The target was an SDR family NAD(P)-dependent oxidoreductase from Pseudomonadota, possibly a single domain of it.

Target sequence: MKQVIVITGASSGFGALTARALARAGNIVYASMRETKGRNVPQATAVRSYATEYSVDLHPLELDVSSPESVDAGIASIISECGRLDVVIHNAGHMPH

Starting binder sequence: MAERLRGAKRIRVRTVDGEVLEARLIHREEPVYIYEAEKNGRRFLVVLPITDERVYPFHAGYVNKAESNGRPIVVLDIESVEPLD

This is the structural model for those sequences.
């Protein structure tokens, strides 16, 4: 079943790998990160390139988890485009225990 | 543990808030394993990045349709994971 998913902290590392895996599973995935027009332009570009190469619904999204306004705007953008948001994966700042 | 988790079709997940979920494997894309659980009518995705040395069970979360306007977003921090088969 296709779901609309956002994952935070998805510019690199396991966040990026998770976003790709979820998209390959047939979901619509927003790989969120801050500074998509600044420091993370290369990472946002990589998301778009991957989506094109593998023909998956994977999108970069500006979302700064430290800013409630940015979070609200990012979620509103997803809902505006897709009509719903099914899963939020909170990856930013996490380490295994 | 990582070796046994790679073979597990079912896992038990304990969150830091004390929730216990049983989740079933629905997709794998090495090194990421994706499980799904259901509890109290709500669905959860549990994402495990598994390497040769470590398991990183960072991700459990859901949003049902009634809450999709951005509030509330439930994020579950995972404390432990164990294979069930």
């Amino acid at each position: 079943m296709k779901q609309v998913i956002v994952i935070t902290g998805a510019s690199s590392g396991f966040g990026a790998l998770t976003a790709r895996a979820l998209a390959r599973a047939g979901n619509i995935v927003y790989a969120s990160m801050r500074e998509t027009k600044g420091r993370n332009v290369p990472q946002a570009t990589a998301v778009r390139s991957y989506a094109t190469e593998y023909s998956v619904d994977l999108h970069p999204l500006e979302l700064d988890v430290s800013s409630p306004e940015s979070v609200d705007a990012g979620i509103a953008s997803i809902i505006s485009e897709c009509g719903r948001l099914d899963v939020v994966i909170h990856n930013a700042g996490h380490m295994p225990h | 543990m990582a070796e046994r988790l790679r073979g597990a079709k079912r896992i038990r997940v304990r969150t830091v808030d004390g929730e216990v979920l049983e989740a079933r494997l629905i997709h794998r894309e090495e090194p990421v394993y994706i499980y799904e659980a259901e509890k109290n009518g709500r669905r959860f995705l549990v994402v495990l990045p598994i390497t040769d040395e470590r398991v990183y069970p960072f991700h459990a979360g859901y949003v049902n349709k009634a809450e999709s306007n951005g509030r509330p977003i439930v994020v579950l921090d995972i404390e432990s994971v164990e294979p069930l088969d």

Every structure and binding outcome described here was computed, and none was measured.

## Step 1: Positions 47 and 68

Substituting V to T at position 47 and S to W at position 68 scored level with the reference, the starting design, which was kept. Binder T47 retained valine's contact with target T18 and added L22. The loop serine had only grazed the target, whereas W68 lay against its I75 and I79. The pose shifted and binder Y56 lost target P96, perhaps offsetting the new contacts.

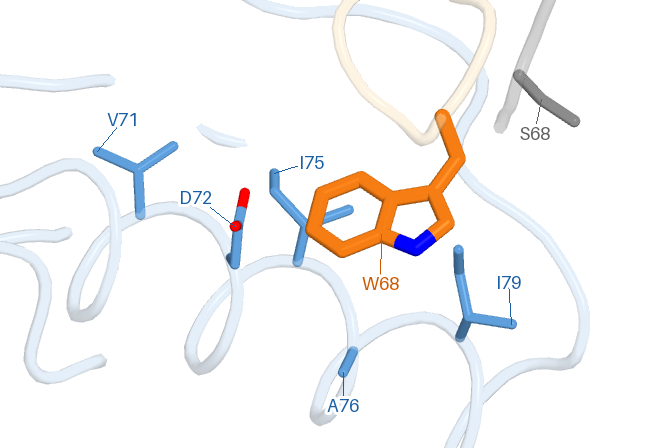
S to W at position 68 near target V71, D72, I75, A76 and I79, with the old binder overlaid on the new pose, the old side chain gray, the new one orange and target residues blue. The close-ups each come from a single predicted structure, whose polar contacts are dashed; the text goes by what most predictions agree on, which may be fewer bonds.

## Step 2: Positions 16 and 62

V to I at position 16 with Y to Q at position 62 left the score essentially unchanged, and neither was retained. Loop position 16 made no consistent target contact with either side chain. On binder strand 5, tyrosine had brushed target D86, V87 and V88, and glutamine still brushed D86 and V87, so the ring probably contributed little. Binder Y56 again lost target P96.

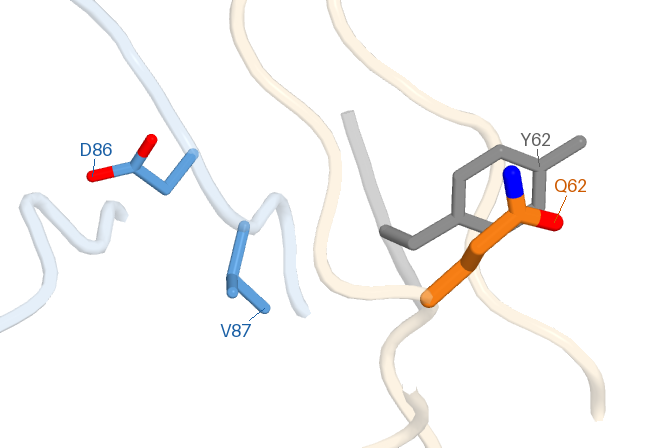
Y to Q at position 62, with target D86 and V87.

## Step 3: Positions 56 and 71

A design with Y to F at position 56 and R to Y at position 71 scored on a par with the reference and did not replace it. Binder F56 met target F14 and P96 just as tyrosine had, suggesting that the hydroxyl was dispensable. Binder R71 had made no lasting contact, and Y71 only skimmed target L85.

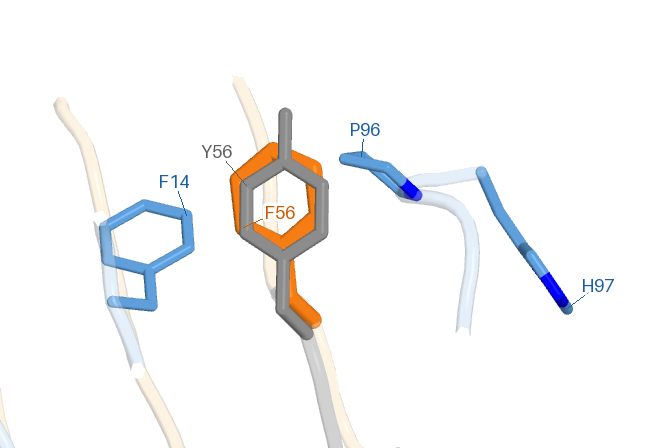
Y to F at position 56, with target F14, P96 and H97.

## Step 4: Positions 61 and 71

G to A at position 61 and R to H at position 71 were predicted to leave binding much as it was, so the reference stood. On binder strand 5, glycine had lightly touched target V87 and V88, while alanine formed a backbone hydrogen bond with V88. That bond, typical of paired strands, brought no evident gain. Neither side chain at binder position 71 engaged the target.

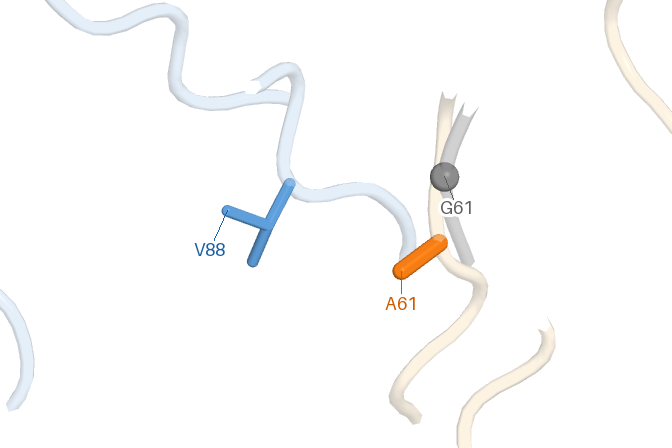
G to A at position 61, with target V88.

## Step 5: Positions 34 and 63

I to Y at position 34 together with V to P at position 63 scored below the reference and was dropped. Binder I34 had rested on target A21 and L22, while V63 had met L85 and D86 and hydrogen bonded to the D86 backbone. The variant could not be placed reliably. Proline lacks an amide hydrogen for strand pairing, and tyrosine may have crowded the target helix, so either could have been responsible.

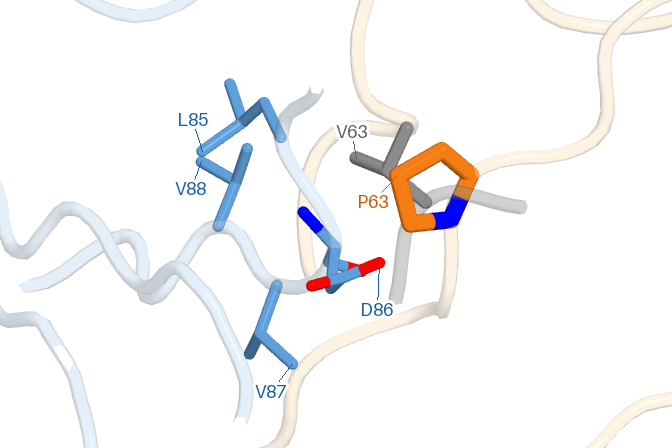
V to P at position 63, with target L85, D86, V87 and V88.

## Step 6: Position 58

F to V at position 58 was neither superior nor inferior by the score, and phenylalanine stayed. From its binder loop, the ring had reached target H94 and M95, whereas the shorter valine met I89 on the target strand. One contact surface apparently substituted for the other.

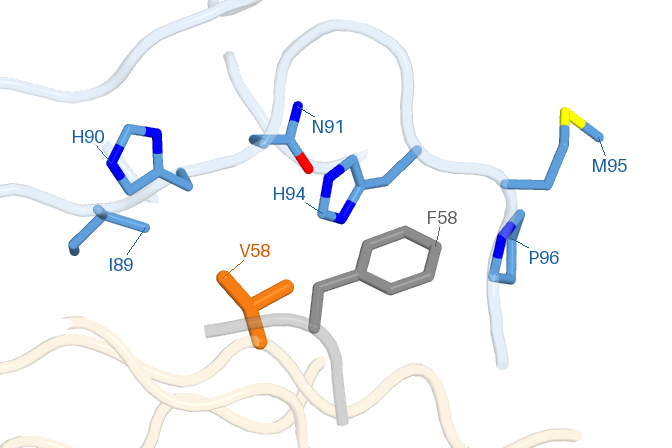
F to V at position 58, with target I89, H90, N91, H94, M95 and P96.

## Step 7: Position 32

V to I at position 32 was predicted to improve binding, and this design became the reference. Both side chains projected from binder strand 3 onto L17, T18 and A21 of the target helix. With the partners unchanged, the likely explanation was a closer fit: isoleucine adds one carbon while keeping the beta branching that suits a strand.

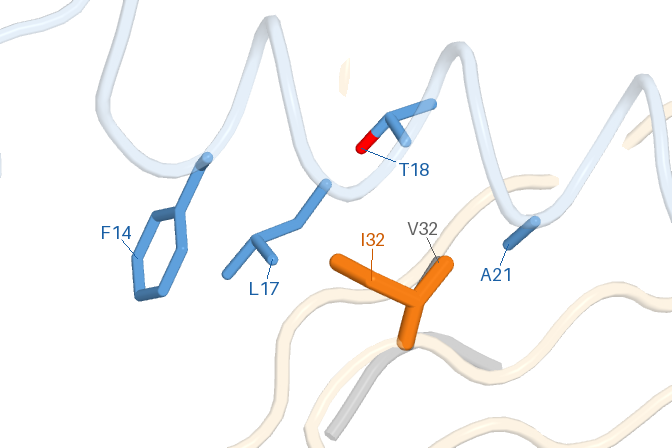
V to I at position 32, with target F14, L17, T18 and A21.

## Step 8: Position 31

P to L at position 31 proved inferior by the score and was discarded. The binder's loop proline had lain against target F14 and L17, but with leucine the binding mode became uncertain. Since leucine is also nonpolar, the loss may have come from its greater reach or from loosening the loop just before binder I32.

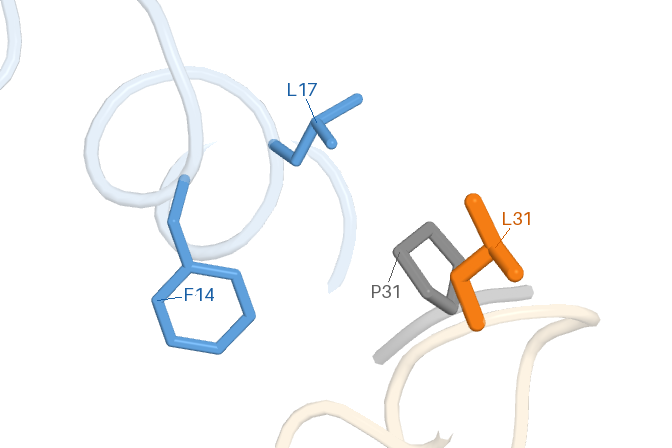
P to L at position 31, with target F14 and L17.

## Step 9: Position 71

With R to L at position 71, the score held about steady and the reference was kept. In this reference, binder R71 formed a salt bridge with target D72, which leucine exchanged for a nonpolar contact with target I75. As with tyrosine and histidine earlier, this loop position seemed indifferent to its chemistry.

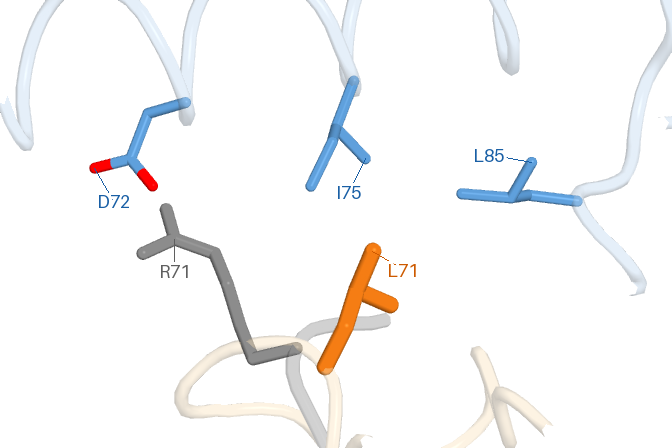
R to L at position 71, with target D72, I75 and L85.

## Step 10: Position 49

P to K at position 49 was predicted to impair binding and was not kept. Proline on binder strand 4 had sat against target F14, and the lysine variant had no dependable placement. A long, flexible, charged side chain was plausibly a poor replacement for a compact ring on that aromatic surface.

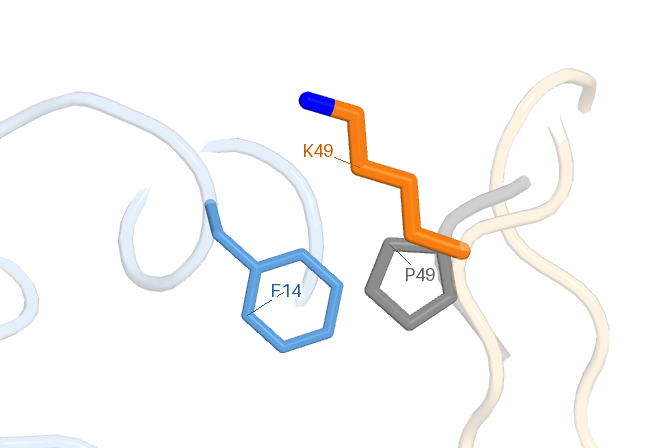
P to K at position 49, with target F14.

## Step 11: Position 49

P to L at position 49 scored below the reference, so proline remained. The complex again could not be modelled with confidence, although leucine could in principle have kept a nonpolar contact with target F14. Charge alone was therefore unlikely to explain the lysine result, and proline's shape or backbone restraint probably mattered.

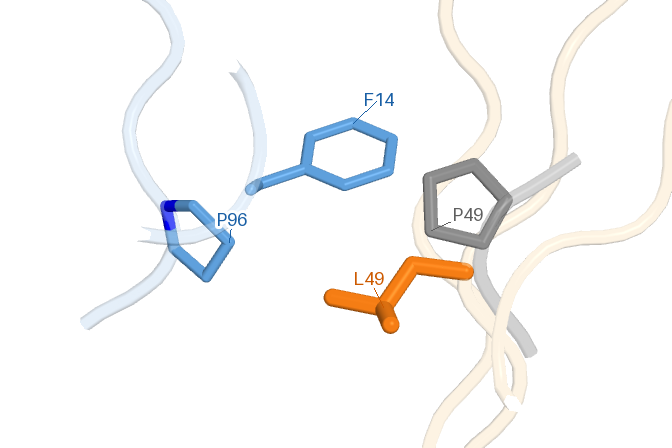
P to L at position 49, with target F14 and P96.

## Step 12: Position 29

E to Q at position 29 was superior by the score and was carried forward. On binder strand 2, glutamate had contacted target A21 and formed a salt bridge with R24. Glutamine lay along both and hydrogen bonded to target Y50. A neutral amide can donate as well as accept hydrogen bonds and is cheaper to desolvate, which may have suited this site. The gain came even though binder R71 also lost its salt bridge with target D72.

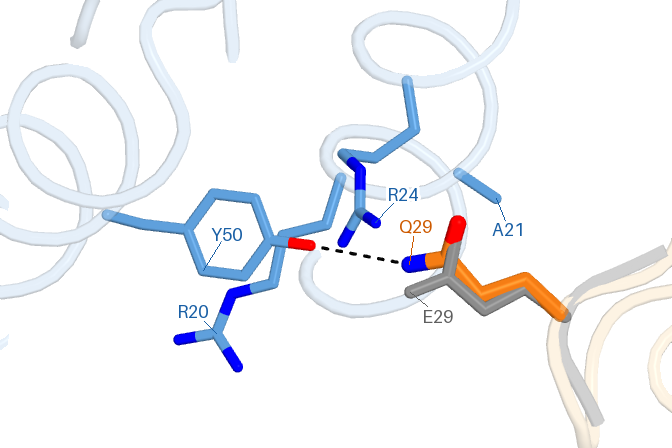
E to Q at position 29, with target R20, A21, R24 and Y50.

## Step 13: Position 61

The substitution G to T at position 61 scored below the reference and was set aside. Binder G61 had by now acquired a backbone hydrogen bond with target V88, but threonine merely grazed V87 and V88. Binder V75 gained a contact with target H90. In this sequence context, threonine apparently loosened the strand pairing.

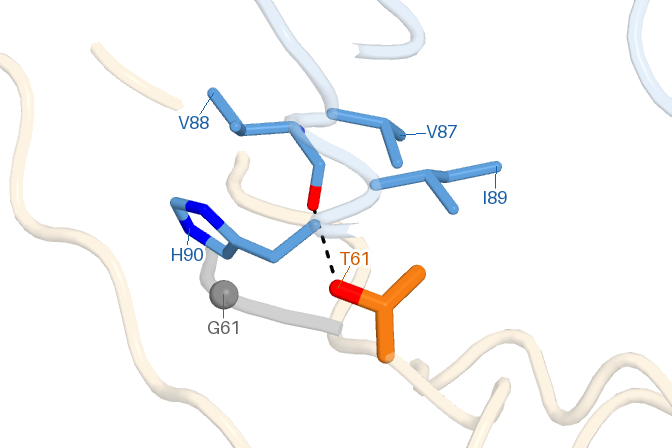
G to T at position 61, with the old binder overlaid on the new pose and target V87, V88, I89 and H90.

## Step 14: Positions 58 and 67

Combining F to Y at position 58 with E to R at position 67 was predicted to impair binding, and both were dropped. In this reference, binder F58 nestled among target F14, G15, T18, I89 and N91. Tyrosine kept only N91, to which it hydrogen bonded, so its hydroxyl may have drawn the ring out of that pocket. Binder H27 also lost target R24, and binder V63 lost its packing against target D86. Loop position 67 stayed clear of the target throughout.

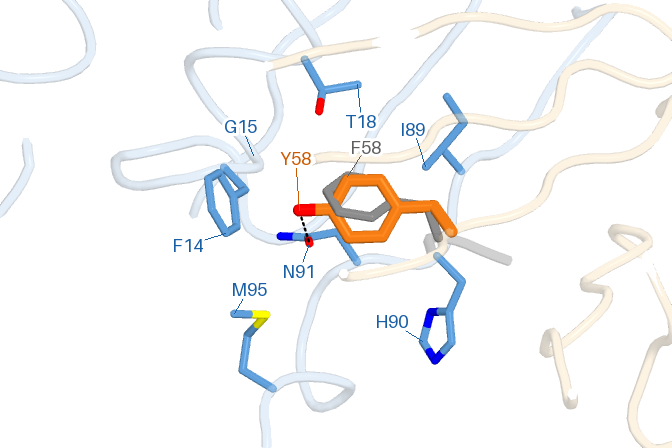
F to Y at position 58, with target F14, G15, T18, I89, H90, N91 and M95.

## Step 15: Positions 58 and 67

Pairing F to L at position 58 with E to R at position 67 scored above the reference, and both were adopted. Binder L58 contacted only target T18 and I89 from phenylalanine's wider set, and R67 again had no stable partner. Because the previous variant shared R67, leucine was clearly favored over tyrosine, although its advantage over phenylalanine was not isolated. It may have fitted between helix and strand more easily than a ring while filling more space than valine.

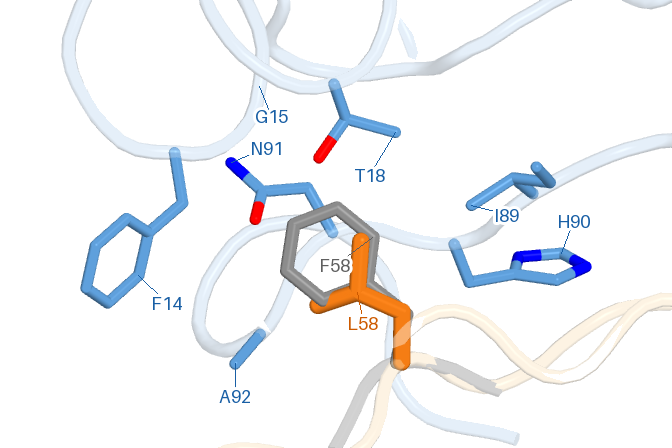
F to L at position 58, with target F14, G15, T18, I89, H90, N91 and A92.

## Step 16: Positions 49 and 61

P to G at position 49 plus G to A at position 61 was inferior by the score, and the reference stood. Binder G49 kept only a marginal contact with target F14. Binder A61 lost glycine's backbone hydrogen bond to target V88 and just skirted D86 and V87, while binder H59 lost its backbone bond to target H90. Alanine had been tolerated earlier, which made proline's removal the likelier cause, though the two were not separated.

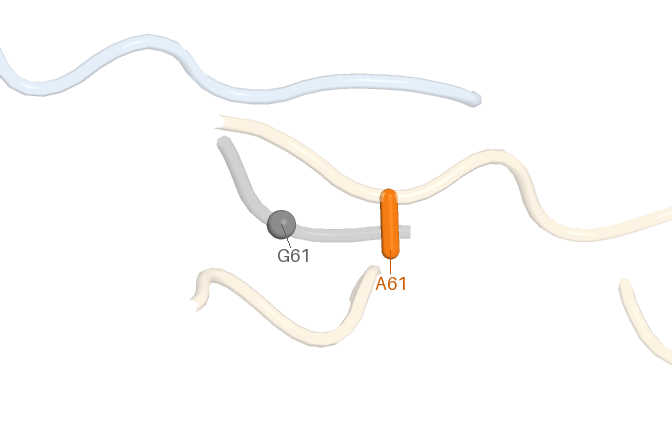
G to A at position 61, with the old binder overlaid on the new pose and no target residue close enough to be drawn.

## Step 17: Positions 61 and 75

Together, G to T at position 61 and V to D at position 75 were predicted to improve binding, giving a new reference. Binder T61 preserved the backbone bond to target V88, and it both hydrogen bonded to and lay against target H90. Position 75, on binder strand 6, had no persistent contact before or after. Threonine alone had scored lower in step 13, so its benefit here probably depended on D75, on the L58 and R67 acquired since, or on their combination.

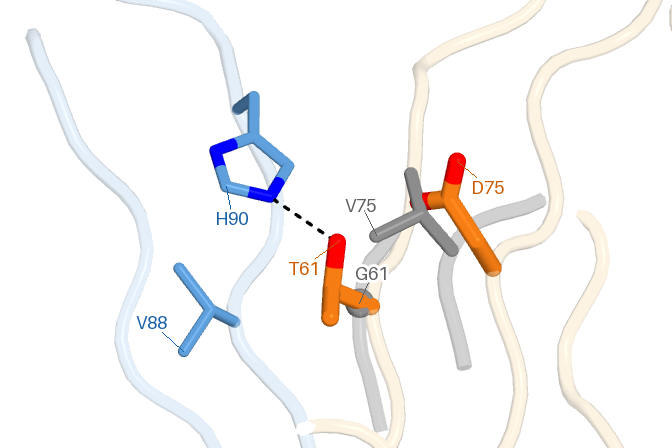
G to T at position 61 and V to D at position 75, with target V88 and H90.

## Step 18: Positions 60 and 63

A to Y at position 60 with V to F at position 63 scored below the reference and was not retained. On binder strand 5, alanine's glancing contacts with target V87 through H90 gave way to tyrosine resting on I89. Binder F63 kept valine's contacts with target L85 and D86, including the backbone bond, and added V88. However, binder L58 lost target T18, suggesting that the added bulk disturbed the neighboring fit.

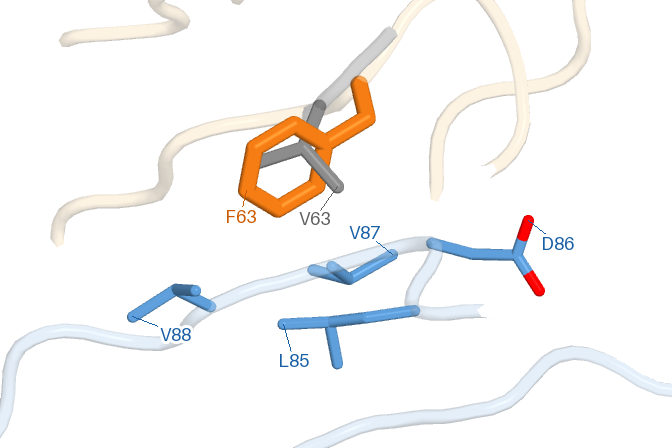
V to F at position 63, with target L85, D86, V87 and V88.

## Step 19: Positions 32 and 45

The design with I to F at position 32 and L to I at position 45 scored far below the reference and was discarded. Binder I32 had fitted against target L17, T18 and A21, while L45 on strand 4 had only brushed target Q3, I5, L22 and N27. No trustworthy pose emerged for the variant. A ring too large for the helix surface was the more plausible cause, but the branching of I45 could also have disrupted the binder.

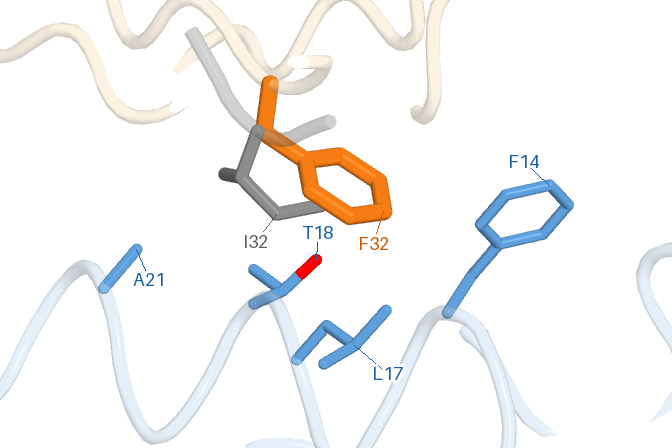
I to F at position 32, with target F14, L17, T18 and A21.

## What the predictions favored

The best design came from step 17. It scored far above the start, with a confidently predicted interface, and carried Q29, I32, L58, T61, R67 and D75.

Final binder sequence: MAERLRGAKRIRVRTVDGEVLEARLIHRQEPIYIYEAEKNGRRFLVVLPITDERVYPLHATYVNKARSNGRPIVDLDIESVEPLD

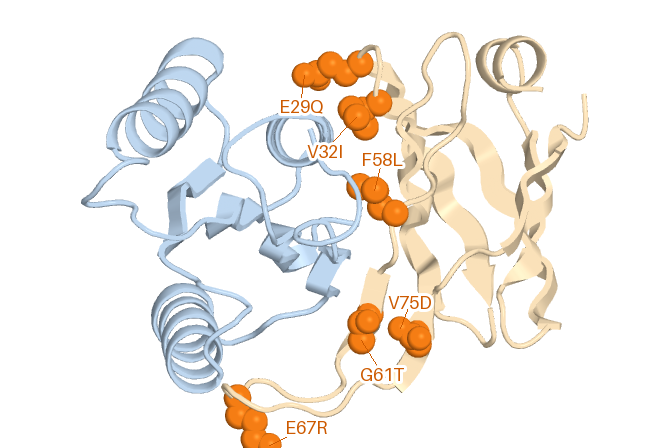
The final complex, with the target pale blue, the binder pale orange and side chains that differ from the start as orange spheres.

Along the target helix from F14 to A25, the predictions favored compact, nonpolar side chains. Binder I32 and I34 covered target L17, T18, A21 and L22, while binder P31 met target L17. Binder P49, supported by T51 and Y56, covered target F14. Near target R24, binder H27 provided packing, and a neutral Q29 that reached target Y50 was preferred to a salt bridge.

Along the target segment from L85 to H90, they favored strand pairing, with binder H59, T61 and V63 bonded to the backbones of target H90, V88 and D86, respectively. Binder T61 also engaged target H90, but was favored only alongside L58, R67 and D75. Between helix and strand, a medium aliphatic side chain at binder position 58 suited target T18 and I89.

The predictions argued against replacing binder P31 or P49 and against tyrosine at position 58. Less certainly, since these substitutions came in pairs, they disfavored proline at binder position 63 and aromatic bulk at positions 32, 34, 60 and 63.